Antibody Fv variants against an EthD family reductase

The target is an EthD family reductase from an Alphaproteobacteria bacterium: MTHAFVVQLHIPAEHEAEFNRVYDTEHFPMLSKVPGVRSAARYRLEHSTVPGMQRYLTIYELDSPDVMKSAAWEKAGAYGDWATNIRPLLTSRHHSVFERIA

The starting Fv, numbered sequentially along each chain, is: VH: QVQLQQSGPRLVRPSQTLSLTCAISGDSSSIGSYSFSWIRQSPSRGLEWLGRTYSISSGGDDYAVSVKSRITVNPDTSRNQFTLQLNSVTPEDTALYYCARPDLFDDDGNYYFDYWGQGTLVTVSS VL: QSALTQPASVSGSPGQSITISCTGTSSDVDKIAIVSWYQQHPDKAPKVLLYEIRRRPSGVSSRFSGSKSGNTASLTISGLQAEDQADYHCSSFNVDLGFVFGGGTKLTVL

Co-folded model of the target and the binder:
């Protein structure tokens, strides 16, 4: 049984280039290697019916929600410049876990 | 409201094992939803993080190098408790011991401590 | 010795602003990533004031602000009040060492 960890992020336009550089070269690859992460993909918003919807989406397919409750996950999240330089600049963050039902 | 309530002995003899318990109340989430840490404070070393654990086996443990050979932190989900065991204590382990955890489980990780126990002063002496 | 260096004491008068620094050693510069600040009054457990360098938990006054430049994080307290007299601790998460704390700073309000 799998779960989707869904991350929705918004960042001011002036920080967007560095946000994507750090995400693509450090944060996303490191989290994707954590044991129990089956797959991962990043997306940029094309359209939304919700005003002010976050412009960036990441989906991790996990073996279980317990993958995120691990030292490996926490150390991967702390790697590089993400936690120091990017997280403080985020203006909106939503995290959700969904159970696969079909 | 979440409360962390500590219990355990105030006096431990050198070479024995220091054992402390941290009981969690006021949260419908079990200890399985969080990592929990033990931190101690002494005049000579200030605040010192000792280690953390997760209630689930796949979460693993993370211990400070200075105590790694002597420490175990164990969850007890049936009682909503965490325990600290520190083996082979010396007078240098005399300190005020705290258990602590973050406010909410942040799926990006939690790197700070919102809730602290009341503290247990443990003296190690003959 | 602490991996994070804080001044042992600072002082200020009511209404003034003060700043407390937290500096990693050269071996820890790359690892000062996620800095938090705690206030500790006598005989009480620490209470988080700031996390992720500058974020304030709900209920913490906007008089408390944080910044980071290079390997030094700073806590600034504006509009200093008598109740701000306390010990202040910084902490950081180090991927190799886990959580590390500064030695603490005693703030005296004149």
């Amino acid at each position: 049984m799998t779960h989707a960890f869904v991350v929705q992020l918004h960042i001011p336009a002036e920080h967007e280039a560095e946000f994507n550089r750090v995400y693509d070269t450090e944060h996303f690859p490191m989290l994707s290697k954590v044991p129990g992460v089956r797959s991962a993909a990043r997306y940029r918003l094309e359209h939304s019916t919700v005003p002010g919807m976050q412009r960036y989406l990441t989906i991790y397919e996990l073996d279980s929600p317990d993958v995120m409750k691990s030292a490996a996950w926490e150390k991967a999240g702390a790697y590089g410049d993400w936690a120091t330089n990017i997280r403080p600049l985020l203006t909106s963050r939503h995290h959700s876990v969904f159970e696969r039902i079909a | 409201q979440v409360q962390l309530q500590q219990s355990g002995p105030r006096l431990v003899r050198p070479s024995q094992t220091l054992s402390l318990t941290c009981a969690i109340s006021g949260d419908s989430s079990s200890i399985g939803s969080y990592s929990f840490s033990w931190i101690r404070q002494s005049p000579s070393r200030g605040l010192e993080w000792l280690g953390r654990t997760y209630s689930i086996s796949s979460g693993g443990d993370d211990y400070a190098v200075s105590v790694k050979s002597r420490i175990t932190v164990n969850p007890d989900t049936s009682r909503n408790q965490f325990t600290l065991q520190l083996n082979s204590v010396t007078p240098e382990d005399t300190a005020l011991y705290y258990c602590a955890r973050p406010d909410l489980f942040d799926d990006d990780g939690n790197y700070y401590f919102d809730y602290w126990g009341q503290g247990t002063l443990v003296t190690v002496s003959s | 010795q602490s991996a994070l260096t804080q001044p042992a004491s600072v002082s200020g008068s009511p209404g003034q602003s003060i700043t407390i620094s937290c500096t990693g050693t050269s071996s820890d510069v790359d690892k000062i990533a996620i800095v938090s600040w705690y206030q500790q009054h006598p005989d009480k457990a620490p209470k988080v004031l700031l996390y992720e360098i500058r974020r304030r938990p709900s209920g913490v006054s906007s008089r408390f602000s944080g910044s980071k430049s290079g390997n030094t994080a700073s806590l600034t307290i504006s509009g200093l009040q008598a109740e701000d007299q306390a010990d202040y601790h910084c902490s950081s998460f180090n991927v190799d060492l886990g959580f590390v704390f500064g030695g603490g700073t005693k703030l005296t309000v004149l």

Every structure and outcome here is a computed prediction, and none has been measured in a laboratory.

Q: What does VH N110→Y, in CDR-H3, do to the starting design?

A: Predicted affinity falls. The asparagine only grazes target E74, and with tyrosine there is no reliable model of the complex. The ring may be too bulky for this spot. The starting design remains the running best.

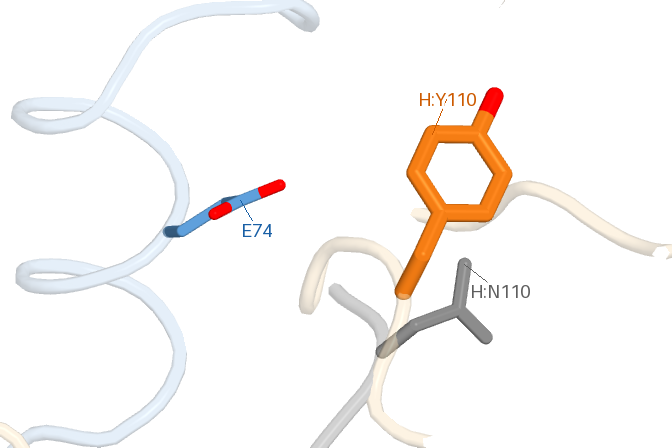
VH N110→Y beside target E74, with the old side chain gray, the new one orange and target residues blue. Here and below, any dashes link polar atoms that lie close in one sampled model; the discussion ignores those that don't recur across predictions.

Q: How does the neighboring change VH Y111→E fare?

A: It is predicted to be very harmful. The tyrosine rests against target E74 and A78 and hydrogen-bonds to their backbones. Glutamate gives up the ring and would bring a negative charge near E74, a plausible explanation, although the mutant cannot be placed with confidence.

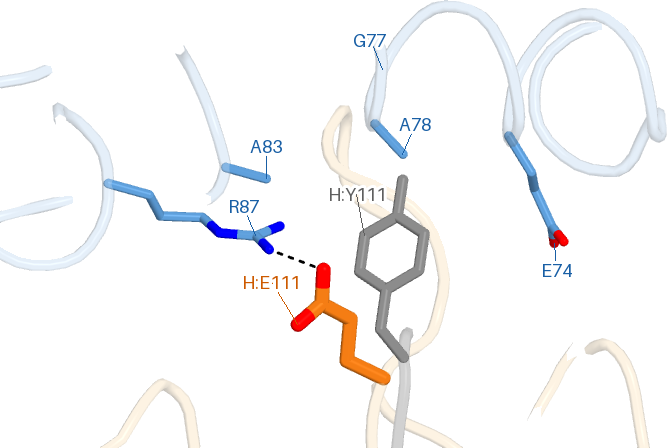
VH Y111→E with target E74, G77, A78, A83 and R87.

Q: What follows from VH G109→K, in the same loop?

A: The calculation disfavors it. The glycine lightly brushes target E74 and R87, and the mutant's position is uncertain. A long side chain may crowd this space, or the loop may need the backbone freedom of glycine.

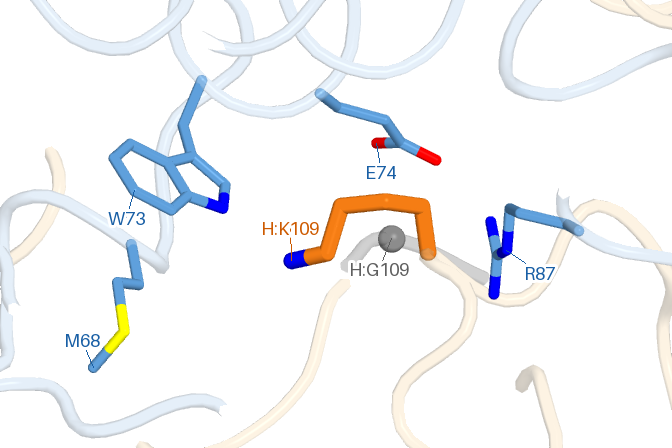
VH G109→K laid onto the earlier pose, near target M68, W73, E74 and R87.

Q: In CDR-L1, VL I34→L swaps one isomer for another. What happens?

A: Predicted affinity rises sharply, and this mutant becomes the running best. Leucine keeps isoleucine's contacts with target A78 and A83 and also reaches R87. Branching farther from the backbone probably suits this helical surface better. Elsewhere, VL A33 meets target A83, VL V95 meets target K75 and VH D108 hydrogen-bonds to target H95, while VH Y111 loses its bond to the target A78 backbone.

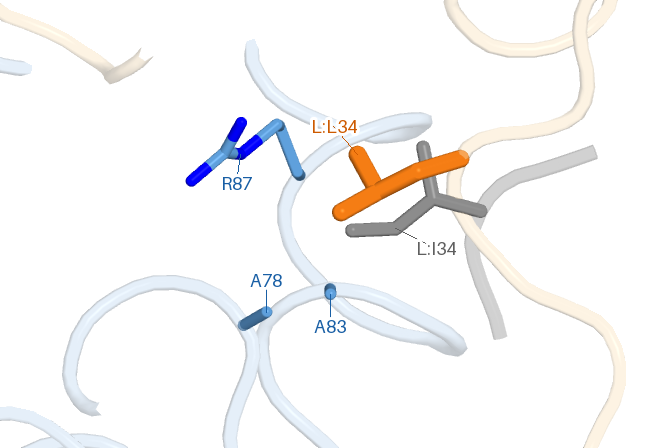
VL I34→L with target A78, A83 and R87.

Q: With VL L34 carried forward, what is the effect of VH D106→G in CDR-H3?

A: Predicted affinity is much lower. The aspartate has no lasting contact with the target and the mutant has no dependable pose, so contacts do not explain the result. Glycine may loosen the loop in this sequence context.

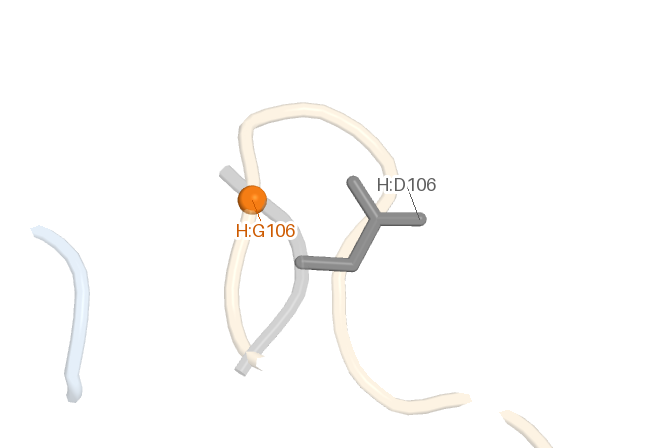
VH D106→G laid onto the earlier pose, with no target residue near enough to draw.

Q: How does VL V95→P, in CDR-L3, compare with the running best?

A: It is predicted to be helpful and is carried forward. Proline lies against target K75 and A78 just as valine does, and VL I53 gains contact with target P88. Since its own partners are unchanged, proline may act by stiffening the loop in a suitable shape.

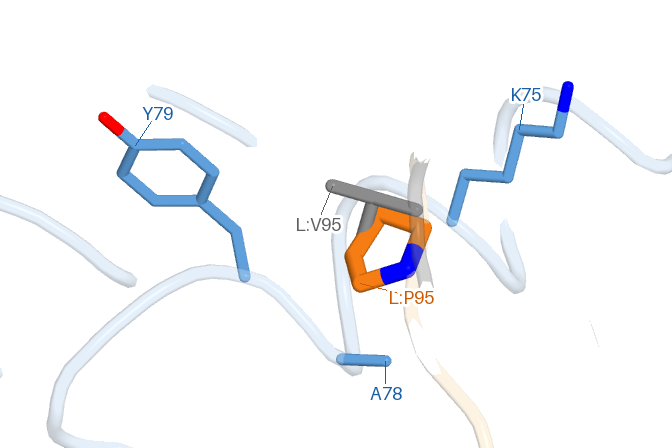
VL V95→P with target K75, A78 and Y79.

Q: What about VH Y54→D/S58→T/N110→D/Y111→W, spanning CDR-H2 and CDR-H3?

A: The calculation strongly disfavors the set and finds no trustworthy pose. In the running best, VH Y54 lies across target K69, S70 and A71, while VH S58 only skims target D66 and S70. VH Y54, N110 and Y111 all hydrogen-bond with target E74. The new aspartates could repel that glutamate, but no single change can be blamed.

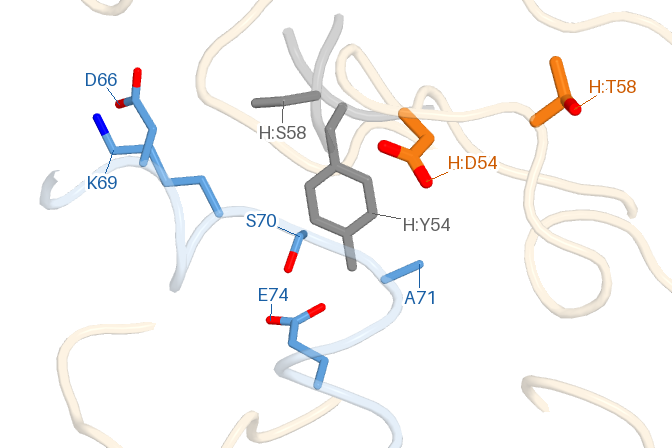
VH Y54→D/S58→T laid onto the earlier pose, with target D66, K69, S70, A71 and E74.

Q: VH Y34→F removes a hydroxyl from CDR-H1. What is the result?

A: The change is predicted to be harmless, with no clear gain, so the running best keeps tyrosine. That residue touches target K69, whereas phenylalanine makes no persistent contact. The interaction appears to contribute little.

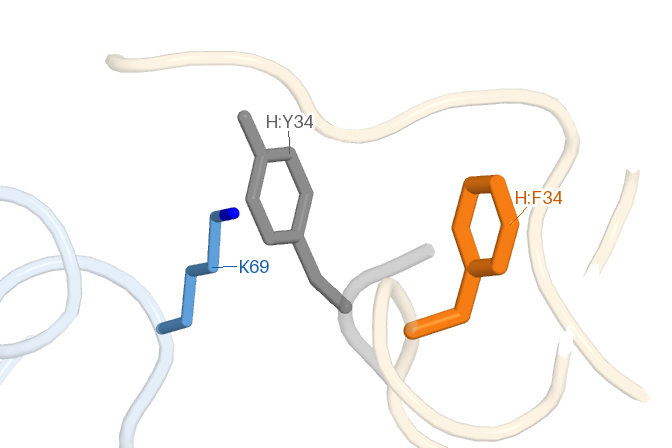
VH Y34→F beside target K69.

Q: How does VH I56→S/D106→G fare together with VL R55→K/F99→Y?

A: Predicted affinity falls steeply. VH S56 lacks isoleucine's contacts with target D66 and K69, VH G106 only brushes the surface, and VL K55 keeps a positive charge near target R93. VL Y99 adds a hydrogen bond to target E74, but the binder shifts, and VH Y54 and G59 lose their bonds to target E74 and A71, respectively. Disturbing CDR-H2 may cost more than the new contacts return.

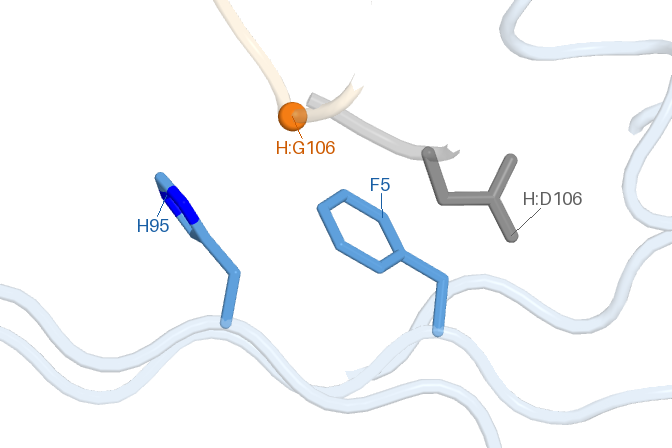
VH D106→G near target F5 and H95, with the old binder laid onto the new pose.

Q: What does VH G59→K do in CDR-H2?

A: It is predicted to be very harmful. The glycine backbone hydrogen-bonds to the backbone of target A71, while lysine holds no stable contact. VH Y54 also leaves target A71, and VH N110 and VL K68 lose their bonds to target E74 and T84, respectively. Having no side chain probably lets glycine make this close approach.

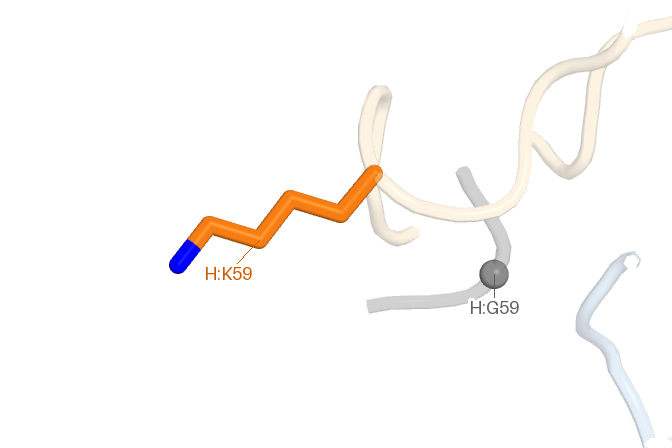
VH G59→K with the old binder laid onto the new pose and no target residue near enough to draw.

Q: What is the outcome of VH I56→S/D106→G/G109→I with VL P95→V?

A: Predicted affinity is far lower, and the mutant's placement is unresolved. The set replaces VH I56, which contacts target D66 and K69, and VL P95, which contacts target K75 and A78. It also moves a glycine within CDR-H3, possibly reshaping the loop. These effects cannot be separated.

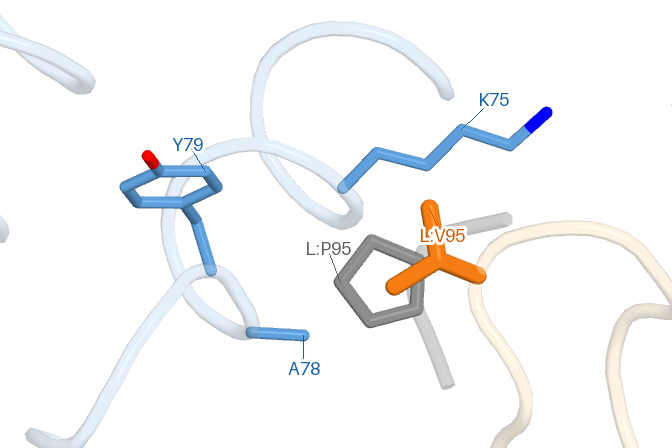
VL P95→V with target K75, A78 and Y79.

Q: How does the design respond to VL K31→S in CDR-L1?

A: The calculation strongly disfavors it. Lysine lies against target T84, and the shorter serine does not keep that contact. VL A33 also comes away from target A83 and T84, and VL K68 loses its bond to the T84 backbone. The long lysine seems to help seat this whole patch.

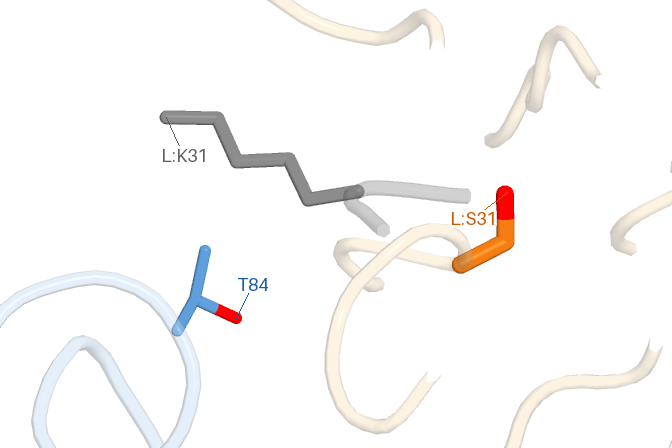
VL K31→S beside target T84.

Q: VH G32→F/I56→S/D106→G/D108→E alters every VH CDR. What happens?

A: Predicted affinity is higher, making this the running best. VH F32 lays its ring on the hydrophobic target residues P65, M68 and V97, where glycine has no regular contact. VH S56 hydrogen-bonds to target D66, while VH G106 makes only glancing contact.

VH E108 gives up aspartate's salt bridges to target R87 and R93. The longer residue instead reaches target F5, V7 and H27, hydrogen-bonding to H27 and, through its backbone, to W73. VH D107 now pairs with target R93, VH N110 bonds to target K69, and VL R55 bonds to the target R87 backbone. Because VH S56 and G106 also occur in disfavored mutants, VH F32 and E108 are plausible contributors, but neither is tested alone.

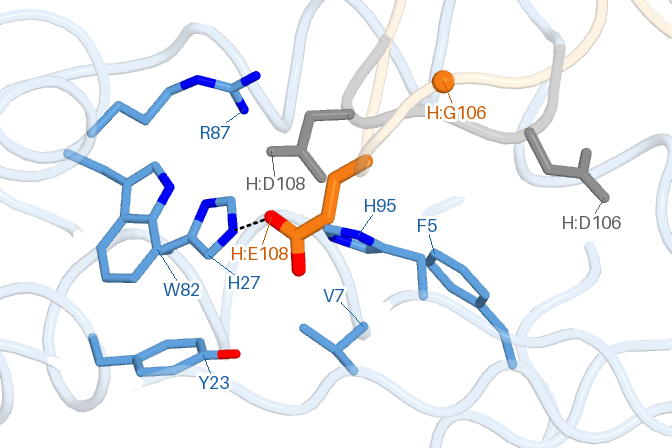
VH D108→E/D106→G with target F5, V7, Y23, H27, W82, R87 and H95.

Q: From this running best, what does VH E108→D/N110→D with VL R55→K/P95→V do?

A: The combination is predicted to be very harmful. VH D108 leaves target F5, V7 and H27 and returns to R87 and R93, while VH D107 loses its salt bridge to target R93. VH D110 pairs with target K69 but sits near the like-charged E74. VL K55 lacks arginine's bonds to the target backbone, and VL V95 keeps proline's partners. Salt bridges gained do not appear to offset the combined losses.

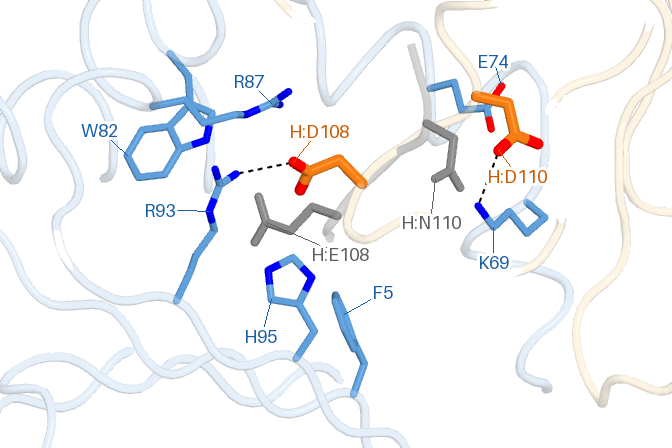
VH E108→D/N110→D with target F5, K69, E74, W82, R87, R93 and H95.

Q: What is the effect of VL R55→L in CDR-L2?

A: Predicted affinity is about the same, and arginine stays. It hydrogen-bonds to the backbones of target R87 and L90 but lies near the positive R93, which leucine merely grazes. Losing the bonds and relieving the repulsion may roughly cancel.

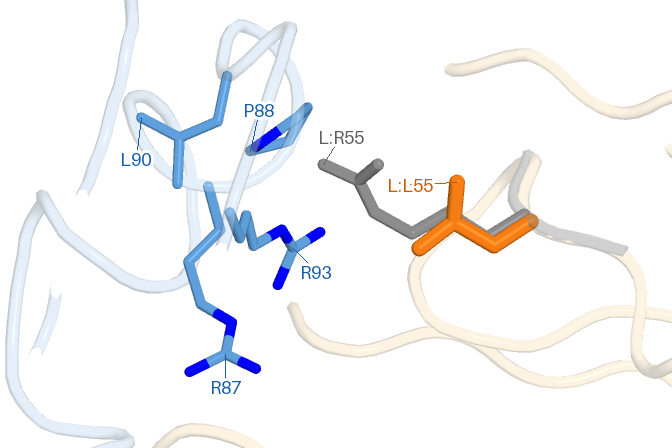
VL R55→L with target R87, P88, L90 and R93.

Q: How does VL P95→V fare on its own?

A: Predicted affinity falls, so proline is retained. Either residue contacts target K75 and A78. With valine, VH F32 gains target K69, but VH F105 leaves target M68 and VL R55 loses its bonds to the target backbone. These distant effects fit the idea that proline helps set how the Fv sits.

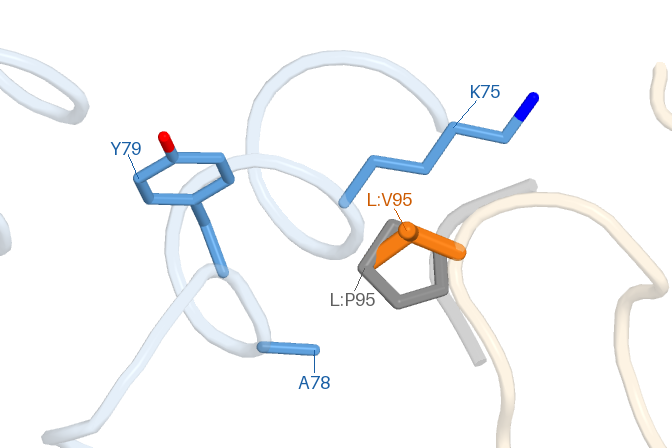
VL P95→V beside target K75, A78 and Y79.

Q: What comes of VH G59→V/L104→W/Y111→K with VL K31→L?

A: The calculation strongly disfavors this mutant. VH V59 touches target D66 and K69 but lacks the backbone bond to A71, and VH W104, like leucine, scarcely meets the target. VH K111 trades tyrosine's packing and hydrogen bond for a salt bridge with target E74. VL L31 loses lysine's salt bridge to target D81 and its contact with T84. The binder shifts and VH F32 leaves its hydrophobic patch, though no one change can be held responsible.

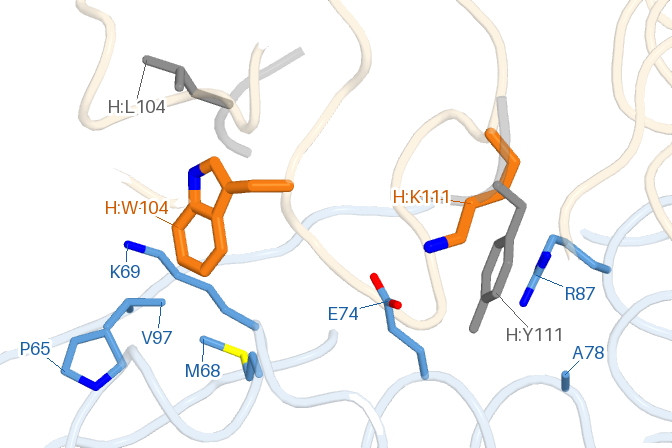
VH Y111→K/L104→W with target P65, M68, K69, E74, A78, R87 and V97.

The best design overall carries VH G32→F/I56→S/D106→G/D108→E and VL I34→L/V95→P, and its predicted affinity is far higher than that of the start. Its sequence is: VH: QVQLQQSGPRLVRPSQTLSLTCAISGDSSSIFSYSFSWIRQSPSRGLEWLGRTYSSSSGGDDYAVSVKSRITVNPDTSRNQFTLQLNSVTPEDTALYYCARPDLFGDEGNYYFDYWGQGTLVTVSS VL: QSALTQPASVSGSPGQSITISCTGTSSDVDKIALVSWYQQHPDKAPKVLLYEIRRRPSGVSSRFSGSKSGNTASLTISGLQAEDQADYHCSSFNPDLGFVFGGGTKLTVL

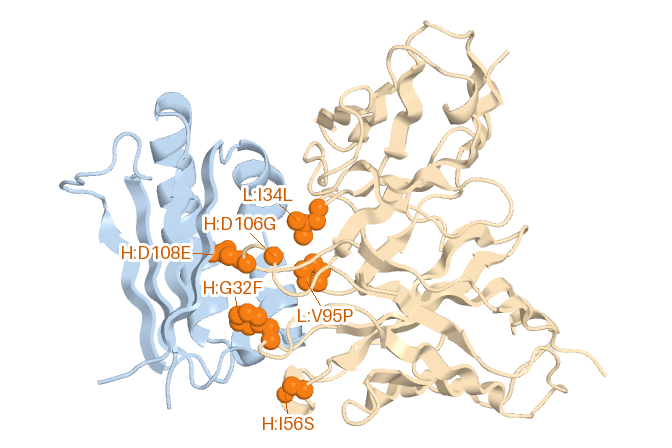
The final complex, with the target pale blue, the binder pale orange and side chains that differ from the start as orange spheres.

Along the target surface from E74 to R87, the predictions favor closely fitted side chains: tyrosine at VH 111, leucine at VL 34, proline at VL 95 and a long, positive lysine at VL 31. They also favor glycine at VH 59, against the target A71 backbone, and at VH 109. In the preferred model, VH R52, Y54 and N110 engage target E74, VH D62 pairs with target K75, and VL E52 pairs with target R87 and R93.

Aromatic VH F32 and F105 cover the hydrophobic patch around target M68 and V97, VH S56 bonds to target D66, and VH E108 reaches target F5, V7 and H27. VH F32, S56, G106 and E108 are supported only as a group, and VH G106 alone is strongly disfavored. VH 34 tolerates phenylalanine, and VL 55 tolerates leucine. The predictions argue against adding bulk at VH 59, 109 or 110, shortening VL K31, or replacing the tyrosines beside target E74 with charged residues.